# Interface edits in an antibody Fv against a bacterial GYD domain protein

Target, the GYD domain protein: MSKYLFKSRLAPEGLKGLLSEGATARREAVERMVEGLGGRVESMYWAFGDDDVYVTAELPGNTSAAAMGMVVSSVGGVRTSTVVLLSADEIDEAARQKVQYRAPGA

Starting Fv: VH: QVQLVQSGAEVKKPGASVKVSCKGSGYTFTYFMMHWVRQAPGQRLEWIGEIVPNIDKIRYNQKFKGRVTLTVDISASTAYMELSSLRSEDTAVYYCARNELPVFGAAIWGQGTLVTVSS VL: DVVMTQSPLSLPVTPGEPASISCRSSQSFSGFLEGLFINWYLQKPGQSPQLLIYGASNRASGVPDRFSGSGSGTDFTLKISRVEAEDVGVYYCMQYLGVPNTFGQGTKVEIK

Predicted complex (target, then binder):
Amino acid sequence: MSKYLFKSRLAPEGLKGLLSEGATARREAVERMVEGLGGRVESMYWAFGDDDVYVTAELPGNTSAAAMGMVVSSVGGVRTSTVVLLSADEIDEAARQKVQYRAPGA
Amino acid sequence: QVQLVQSGAEVKKPGASVKVSCKGSGYTFTYFMMHWVRQAPGQRLEWIGEIVPNIDKIRYNQKFKGRVTLTVDISASTAYMELSSLRSEDTAVYYCARNELPVFGAAIWGQGTLVTVSS
Amino acid sequence: DVVMTQSPLSLPVTPGEPASISCRSSQSFSGFLEGLFINWYLQKPGQSPQLLIYGASNRASGVPDRFSGSGSGTDFTLKISRVEAEDVGVYYCMQYLGVPNTFGQGTKVEIK
């Protein structure tokens, strides 16, 4: 399982939908979508920033995360971007990777 | 090709249990939820429950709670539905079904397994 | 439980004529994301169900364009613009959002 952050911005029609259905119902729908893709929602919050909605979820991998983004984007009224999240252990493993560089003329 | 192949027909007596298998092929088993649905003769389709393989997330129709157990064997790409304390009204065709992107809910269906419960 | 109510339950048709099947839910699917959880299936005689329409209005892969779906809120419709002999069987609407997931009673389409 990998972890992803989905950031969404609501267009006017997306906001009308939220006002009509309520935030609790919207969270329920998101949970069902993520479960259908073999994952689970970790957190979901509405914000006052560049994006309106922040969802963290565990999904089987990158293709599942891409599918989530494509399905949500296909509905309209929502623009979504996806961020791959790494754990501290994964960052420590990356830091142990050795990258060789040979300067020109060396 | 994505395929769901179920175990063969079963005849059971009241009070027994049955375990139906559903083997998935042609896809990554852990990427998709599995549903179980049944259809008694002449009746509508009835959802039994669902399982998310990799995170052990299971939901049951409360009608069957206490009698149904959903499991998976990830290494065998196989889902199982076990129904205990069988009654004559449990006579039905049992289906497994998988979602398929971008579809939520059952998109790809197994061939069905007839379970007959008779005294 | 969300109740899905289909009408009619039996629909004899002449080949080449249109057909229309309605499905009404006891719960509103009024949010624009909630329509993603409404599907239509055809079960031909002796076969497993097959997906026709997903997300209320999208044709599944390989489904002829004579099939169309529409609706929102509590009212959903499946239309067949010109019925063919291979279209006989039982049609079900289904909702995936509420737990338990629920199907309509089915509409039997047959050639008269």

The site was largely helical. The heavy chain (HC) covered target E35 through R40, while its CDR-H3 and CDR-L1 of the light chain (LC) shared a hydrophobic patch around target M33, V71 and V75. Both chains met target R32.

Antibody residues carry HC or LC and are numbered sequentially along each chain; unprefixed residues belong to the target. Every structure and binding effect described here was computed, not measured. Each mutant was compared with its parent, the best design up to that point.

## Mutant 1: HC F104D and LC Y96D

HC F104D with LC Y96D caused a large predicted loss. In the parent, HC F104 lay against M33 and V71, and LC Y96 against R32. The mutant could not be placed reliably on the target. Burying a carboxylate among hydrophobic side chains would probably be costly, but neither edit was tested alone.

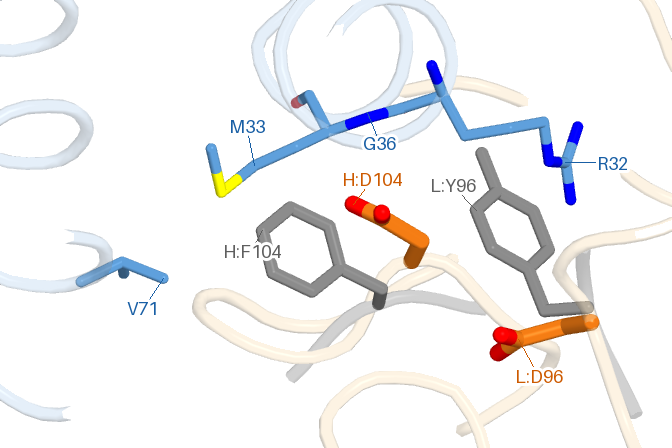
HC F104D and LC Y96D, with old side chains gray, new ones orange, and target R32, M33, G36 and V71 blue. The close-ups each come from a single predicted structure, whose polar contacts are dashed; the description keeps to bonds found in a majority of the models.

## Mutant 2: HC F104W and LC F32W

Predicted affinity was essentially unchanged by HC F104W and LC F32W. HC W104 kept M33 and exchanged V71 for L37. LC W32 retained R26 and V78 while reaching L10, V30, M44 and V53. Contacts with G38 and A29 lapsed elsewhere, perhaps offsetting the broader packing.

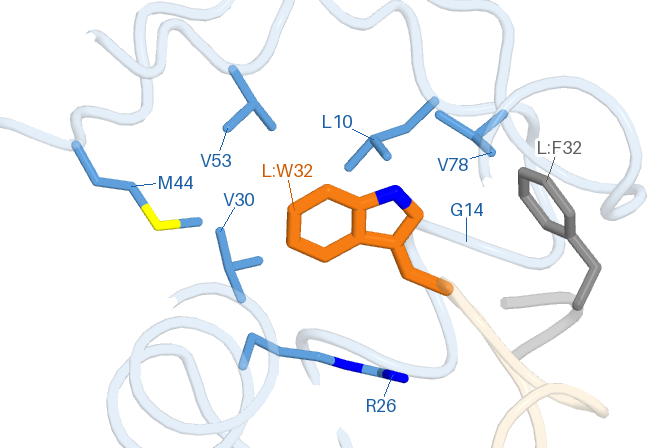
LC F32W near R26, V30, M44 and V78, with the parent superimposed on the new pose.

## Mutant 3: LC F32K

LC F32K came out level in the prediction. The lysine left R26 and V78 to rest against E13 and G76, suggesting that this CDR-L1 position did not require a ring.

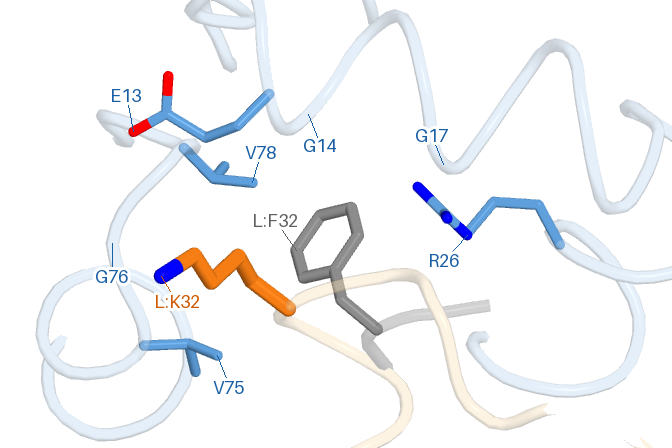
LC F32K among E13, R26, G76 and V78.

## Mutant 4: HC I55M and HC K57G

The calculation strongly disfavored HC I55M with HC K57G. In the parent's CDR-H2, HC I55 touched R40 and HC K57 formed a salt bridge with E35. The mutant's pose was uncertain, although lost charge pairing and a loop loosened by glycine were plausible causes.

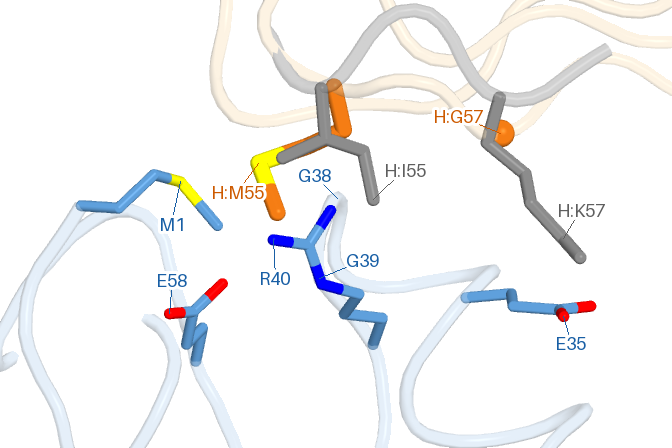
HC I55M and HC K57G superimposed on the parent's pose, near M1, E35 and R40.

## Mutant 5: LC F32Y and LC V99Y

LC F32Y plus LC V99Y made little predicted difference. LC Y32 kept V78 and traded R26 for G14 and V75. In CDR-L3, LC V99 had only grazed R32, and its replacement found no lasting partner.

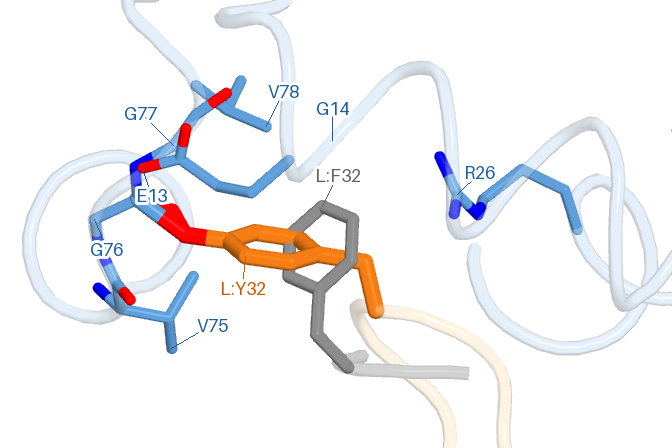
LC F32Y beside G14, R26, V75 and V78.

## Mutant 6: HC Y31E and LC V99S

With HC Y31E and LC V99S, predicted affinity held steady. Glutamate in CDR-H1 rested on P60 as tyrosine had, while serine gave up only a marginal contact with R32. The starting design remained the parent.

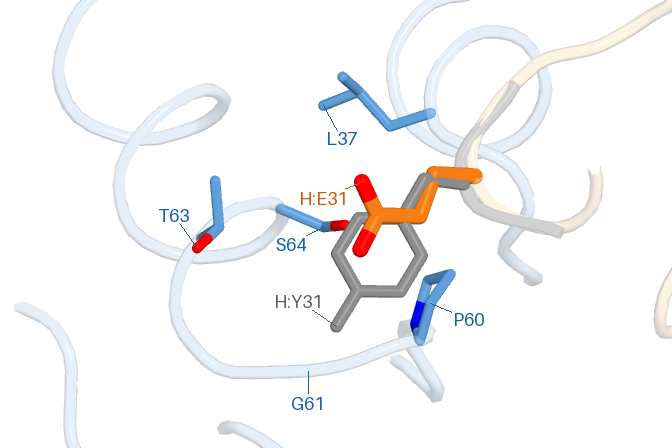
HC Y31E near P60, G61 and S64.

## Mutant 7: LC L97F

LC L97F was neither favored nor disfavored. The CDR-L3 side chain stayed on A29 and exchanged R32 for A25, apparently an even trade along the helix.

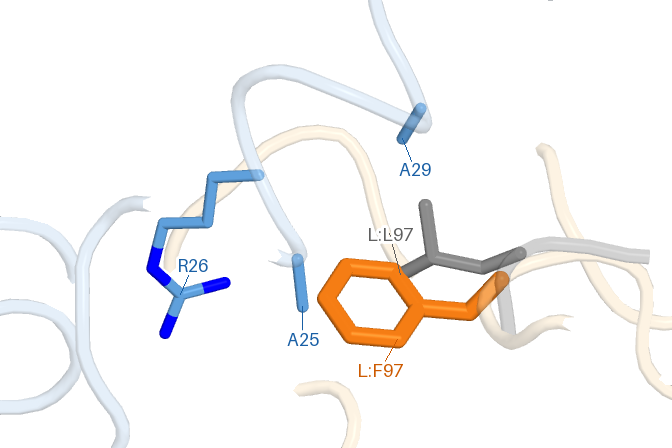
LC L97F near A25, R26 and A29, with the parent superimposed on the new pose.

## Mutant 8: HC M33A

HC M33A increased predicted affinity. Methionine in CDR-H1 had pressed against E35 and G36; alanine still touched G36 and added a backbone-to-backbone hydrogen bond with it. Glycine leaves a helix's main chain accessible, so a smaller partner probably allowed a closer approach. LC L33 and LC L36 also gained hydrophobic contacts. This mutant became the parent.

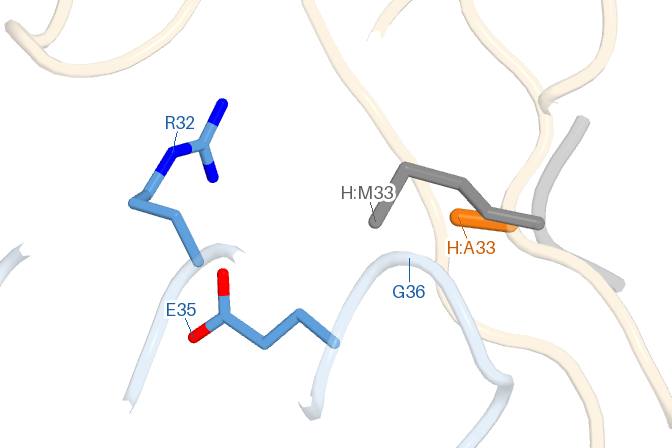
HC M33A opposite R32, E35 and G36.

## Mutant 9: LC L33A

LC L33A left predicted affinity about the same and was not retained. Leucine had contacted R26 and V72, whereas alanine merely brushed A29. Neighboring LC F32 picked up M33 and V72, which may have compensated.

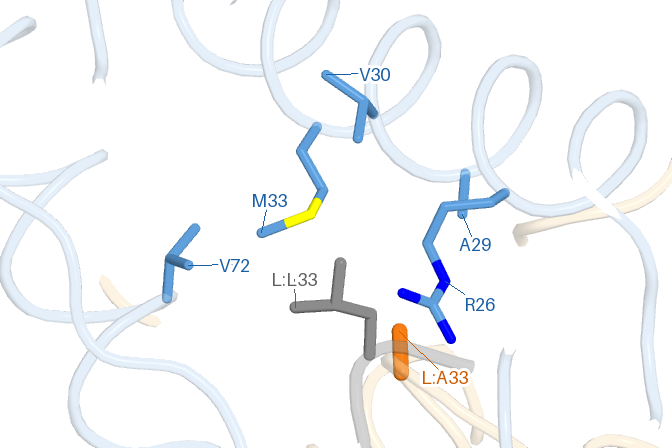
LC L33A among R26, A29, M33 and V72.

## Mutant 10: HC V52T and HC K57N

HC V52T with HC K57N came out behind in the prediction. Threonine kept G38 but lost E35, and the shorter, neutral asparagine could not replace lysine's salt bridge to E35. Both edits withdrew from the same glutamate, so either could have contributed.

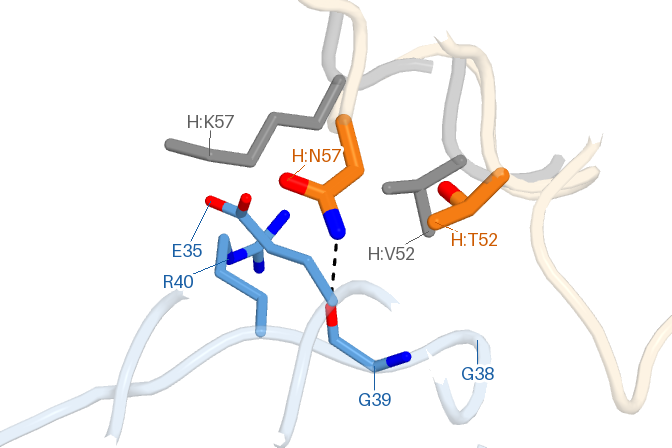
HC V52T and HC K57N beside E35 and G38.

## Mutant 11: HC P102M and LC Y96A

HC P102M and LC Y96A together gave a predicted gain. Proline in CDR-H3 had scarcely reached V71, while the longer, flexible methionine settled against it. LC A96 lost the ring's packing on R32 but kept the backbone hydrogen bond, and LC L97 added its own. These additions apparently outweighed the losses, which included the hydrogen bond from HC N99 to G36. Both edits were carried forward, their separate contributions unknown.

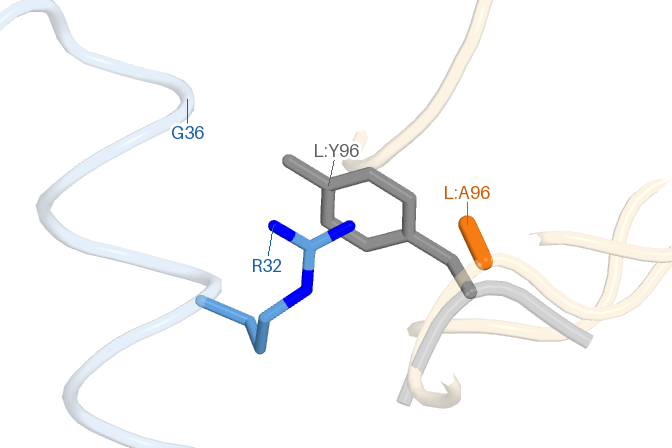
LC Y96A near R32 and G36.

## Mutant 12: HC V52H and LC G31Y

Predicted affinity decreased sharply with HC V52H and LC G31Y. Glycine had hardly met E21; tyrosine lay against G14, G17 and E21 and hydrogen-bonded to R26. Histidine, however, lost valine's contact with G38, and HC A33 lost both its packing and its hydrogen bond at G36. Disturbing that close fit may have cost more than the new CDR-L1 contacts returned.

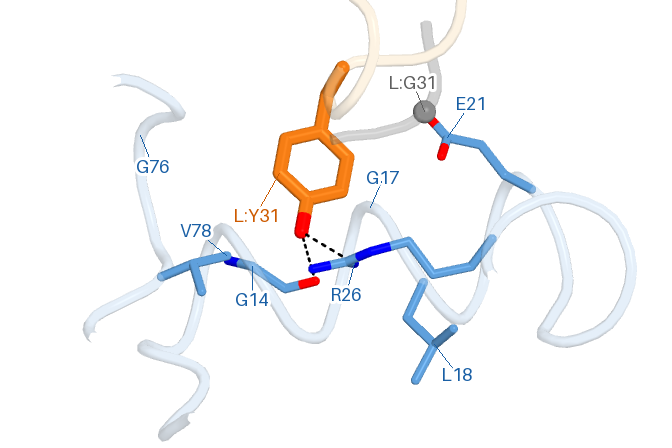
LC G31Y among G14, G17, E21 and R26.

## Mutant 13: LC F32L and LC G98H

LC F32L with LC G98H was favored by the calculation, and both edits entered the parent. Leucine preserved the packing against R26, V75 and V78 and the backbone hydrogen bond to E21, losing G76. Histidine only skimmed E28, as glycine had R32. These contacts did not explain the gain.

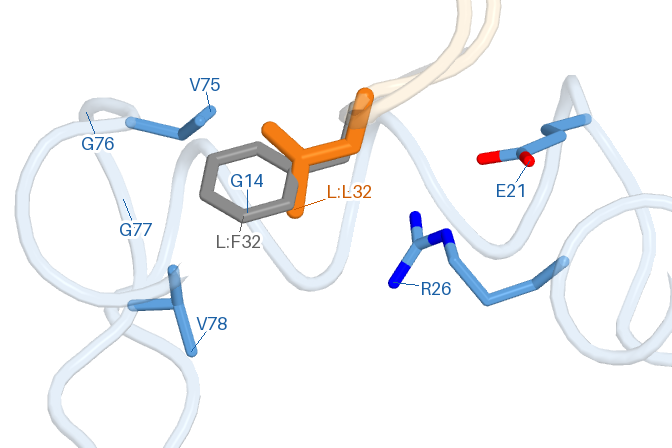
LC F32L beside E21, R26, V75 and V78.

## Mutant 14: HC Y31H and HC R59G

Predicted affinity was lower with HC Y31H and HC R59G. Histidine maintained the P60 contact, but glycine removed arginine's packing on R32 and its salt bridge with E35. That removal seemed the likelier cause, even though it relieved a like-charge approach to R32 and HC K57 regained a bridge to E35.

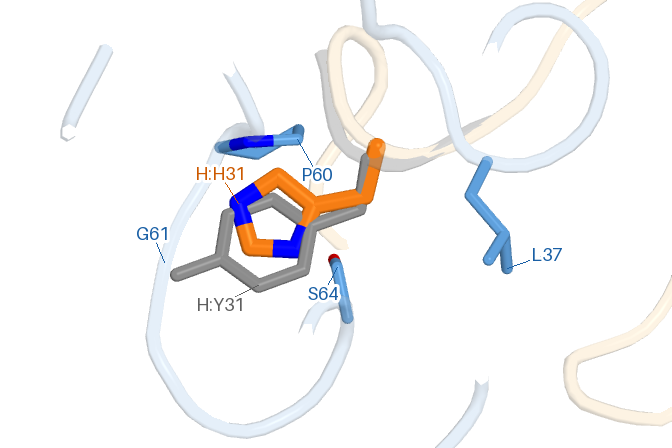
HC Y31H near L37, P60 and S64.

## Mutant 15: LC G31R and LC A96Y

LC G31R combined with the reversion LC A96Y produced a predicted loss. Arginine formed a salt bridge with E21, which glycine had only grazed, and tyrosine again lay against R32. Meanwhile LC L32 lost its hydrogen bond to E21 and its contact with R26. The added bulk may have shifted CDR-L1, although the restored tyrosine could also have been responsible.

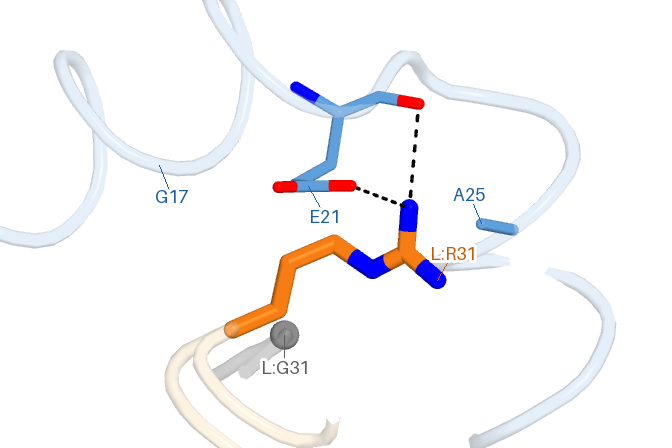
LC G31R near G17, E21 and A25.

## Mutant 16: HC M102P and LC E34F

The pair HC M102P and LC E34F was disfavored by the calculation. Phenylalanine removed a negative charge near E21 and spread over E21, A25 and A29. Proline largely relinquished V71, however, while HC F104 lost L37 and LC L33 lost R26 and M33. Thinner coverage of the hydrophobic patch plausibly outweighed any electrostatic relief.

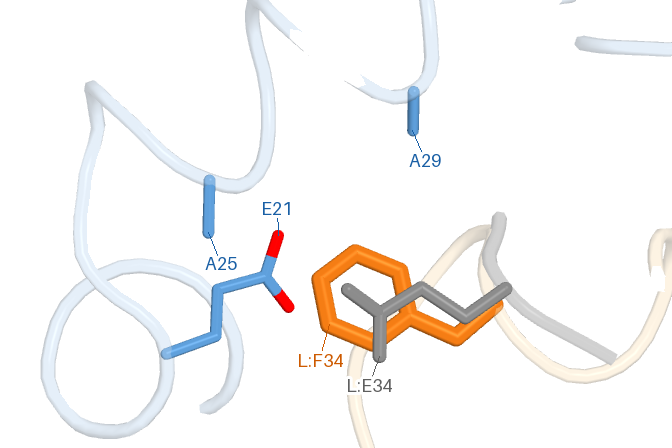
LC E34F alongside E21, A25 and A29.

## The final design and what the target favored

Mutant 13 was the best overall, with predicted affinity far higher than at the start and a moderately confident modelled interface. It carried HC M33A, HC P102M, LC F32L, LC Y96A and LC G98H.

Final Fv: VH: QVQLVQSGAEVKKPGASVKVSCKGSGYTFTYFAMHWVRQAPGQRLEWIGEIVPNIDKIRYNQKFKGRVTLTVDISASTAYMELSSLRSEDTAVYYCARNELMVFGAAIWGQGTLVTVSS VL: DVVMTQSPLSLPVTPGEPASISCRSSQSFSGLLEGLFINWYLQKPGQSPQLLIYGASNRASGVPDRFSGSGSGTDFTLKISRVEAEDVGVYYCMQALHVPNTFGQGTKVEIK

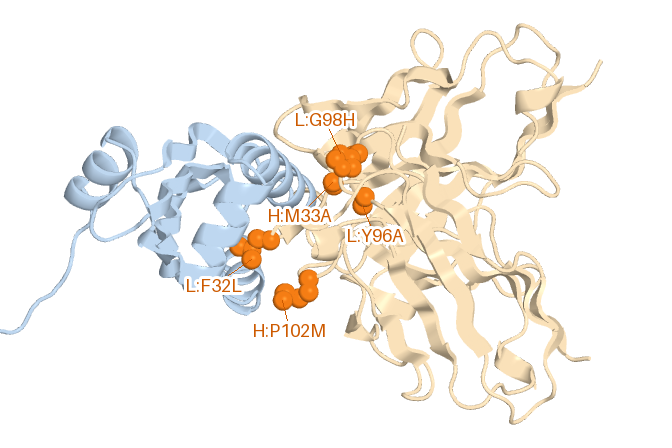
The final complex, with the target pale blue, the Fv pale orange and side chains differing from the start as orange spheres.

The predictions favored a small side chain at HC 33, allowing backbone contact with G36; this was the only gain traced to a single edit. Beside it, they favored keeping HC V52 and the basic pair HC K57 and HC R59 around E35. R32 was held by a salt bridge from HC E50 and hydrogen bonds from LC N101 and the backbone of LC 96 and LC 97, with alanine sufficient at LC 96.

The patch around M33, V71 and V75 suited nonpolar side chains: methionine at HC 102 and an aromatic ring at HC 104, supported by the unedited LC L36 and LC F37. LC 32 tolerated varied chemistry, with leucine favored alongside LC H98.

The calculation argued against aspartate at HC 104 and LC 96, removing the basic residues facing E35, proline at HC 102, and bulk at HC 52 or LC 31, although each warning came from paired edits. Extra contacts near E21 brought no predicted benefit when the existing fit was disturbed.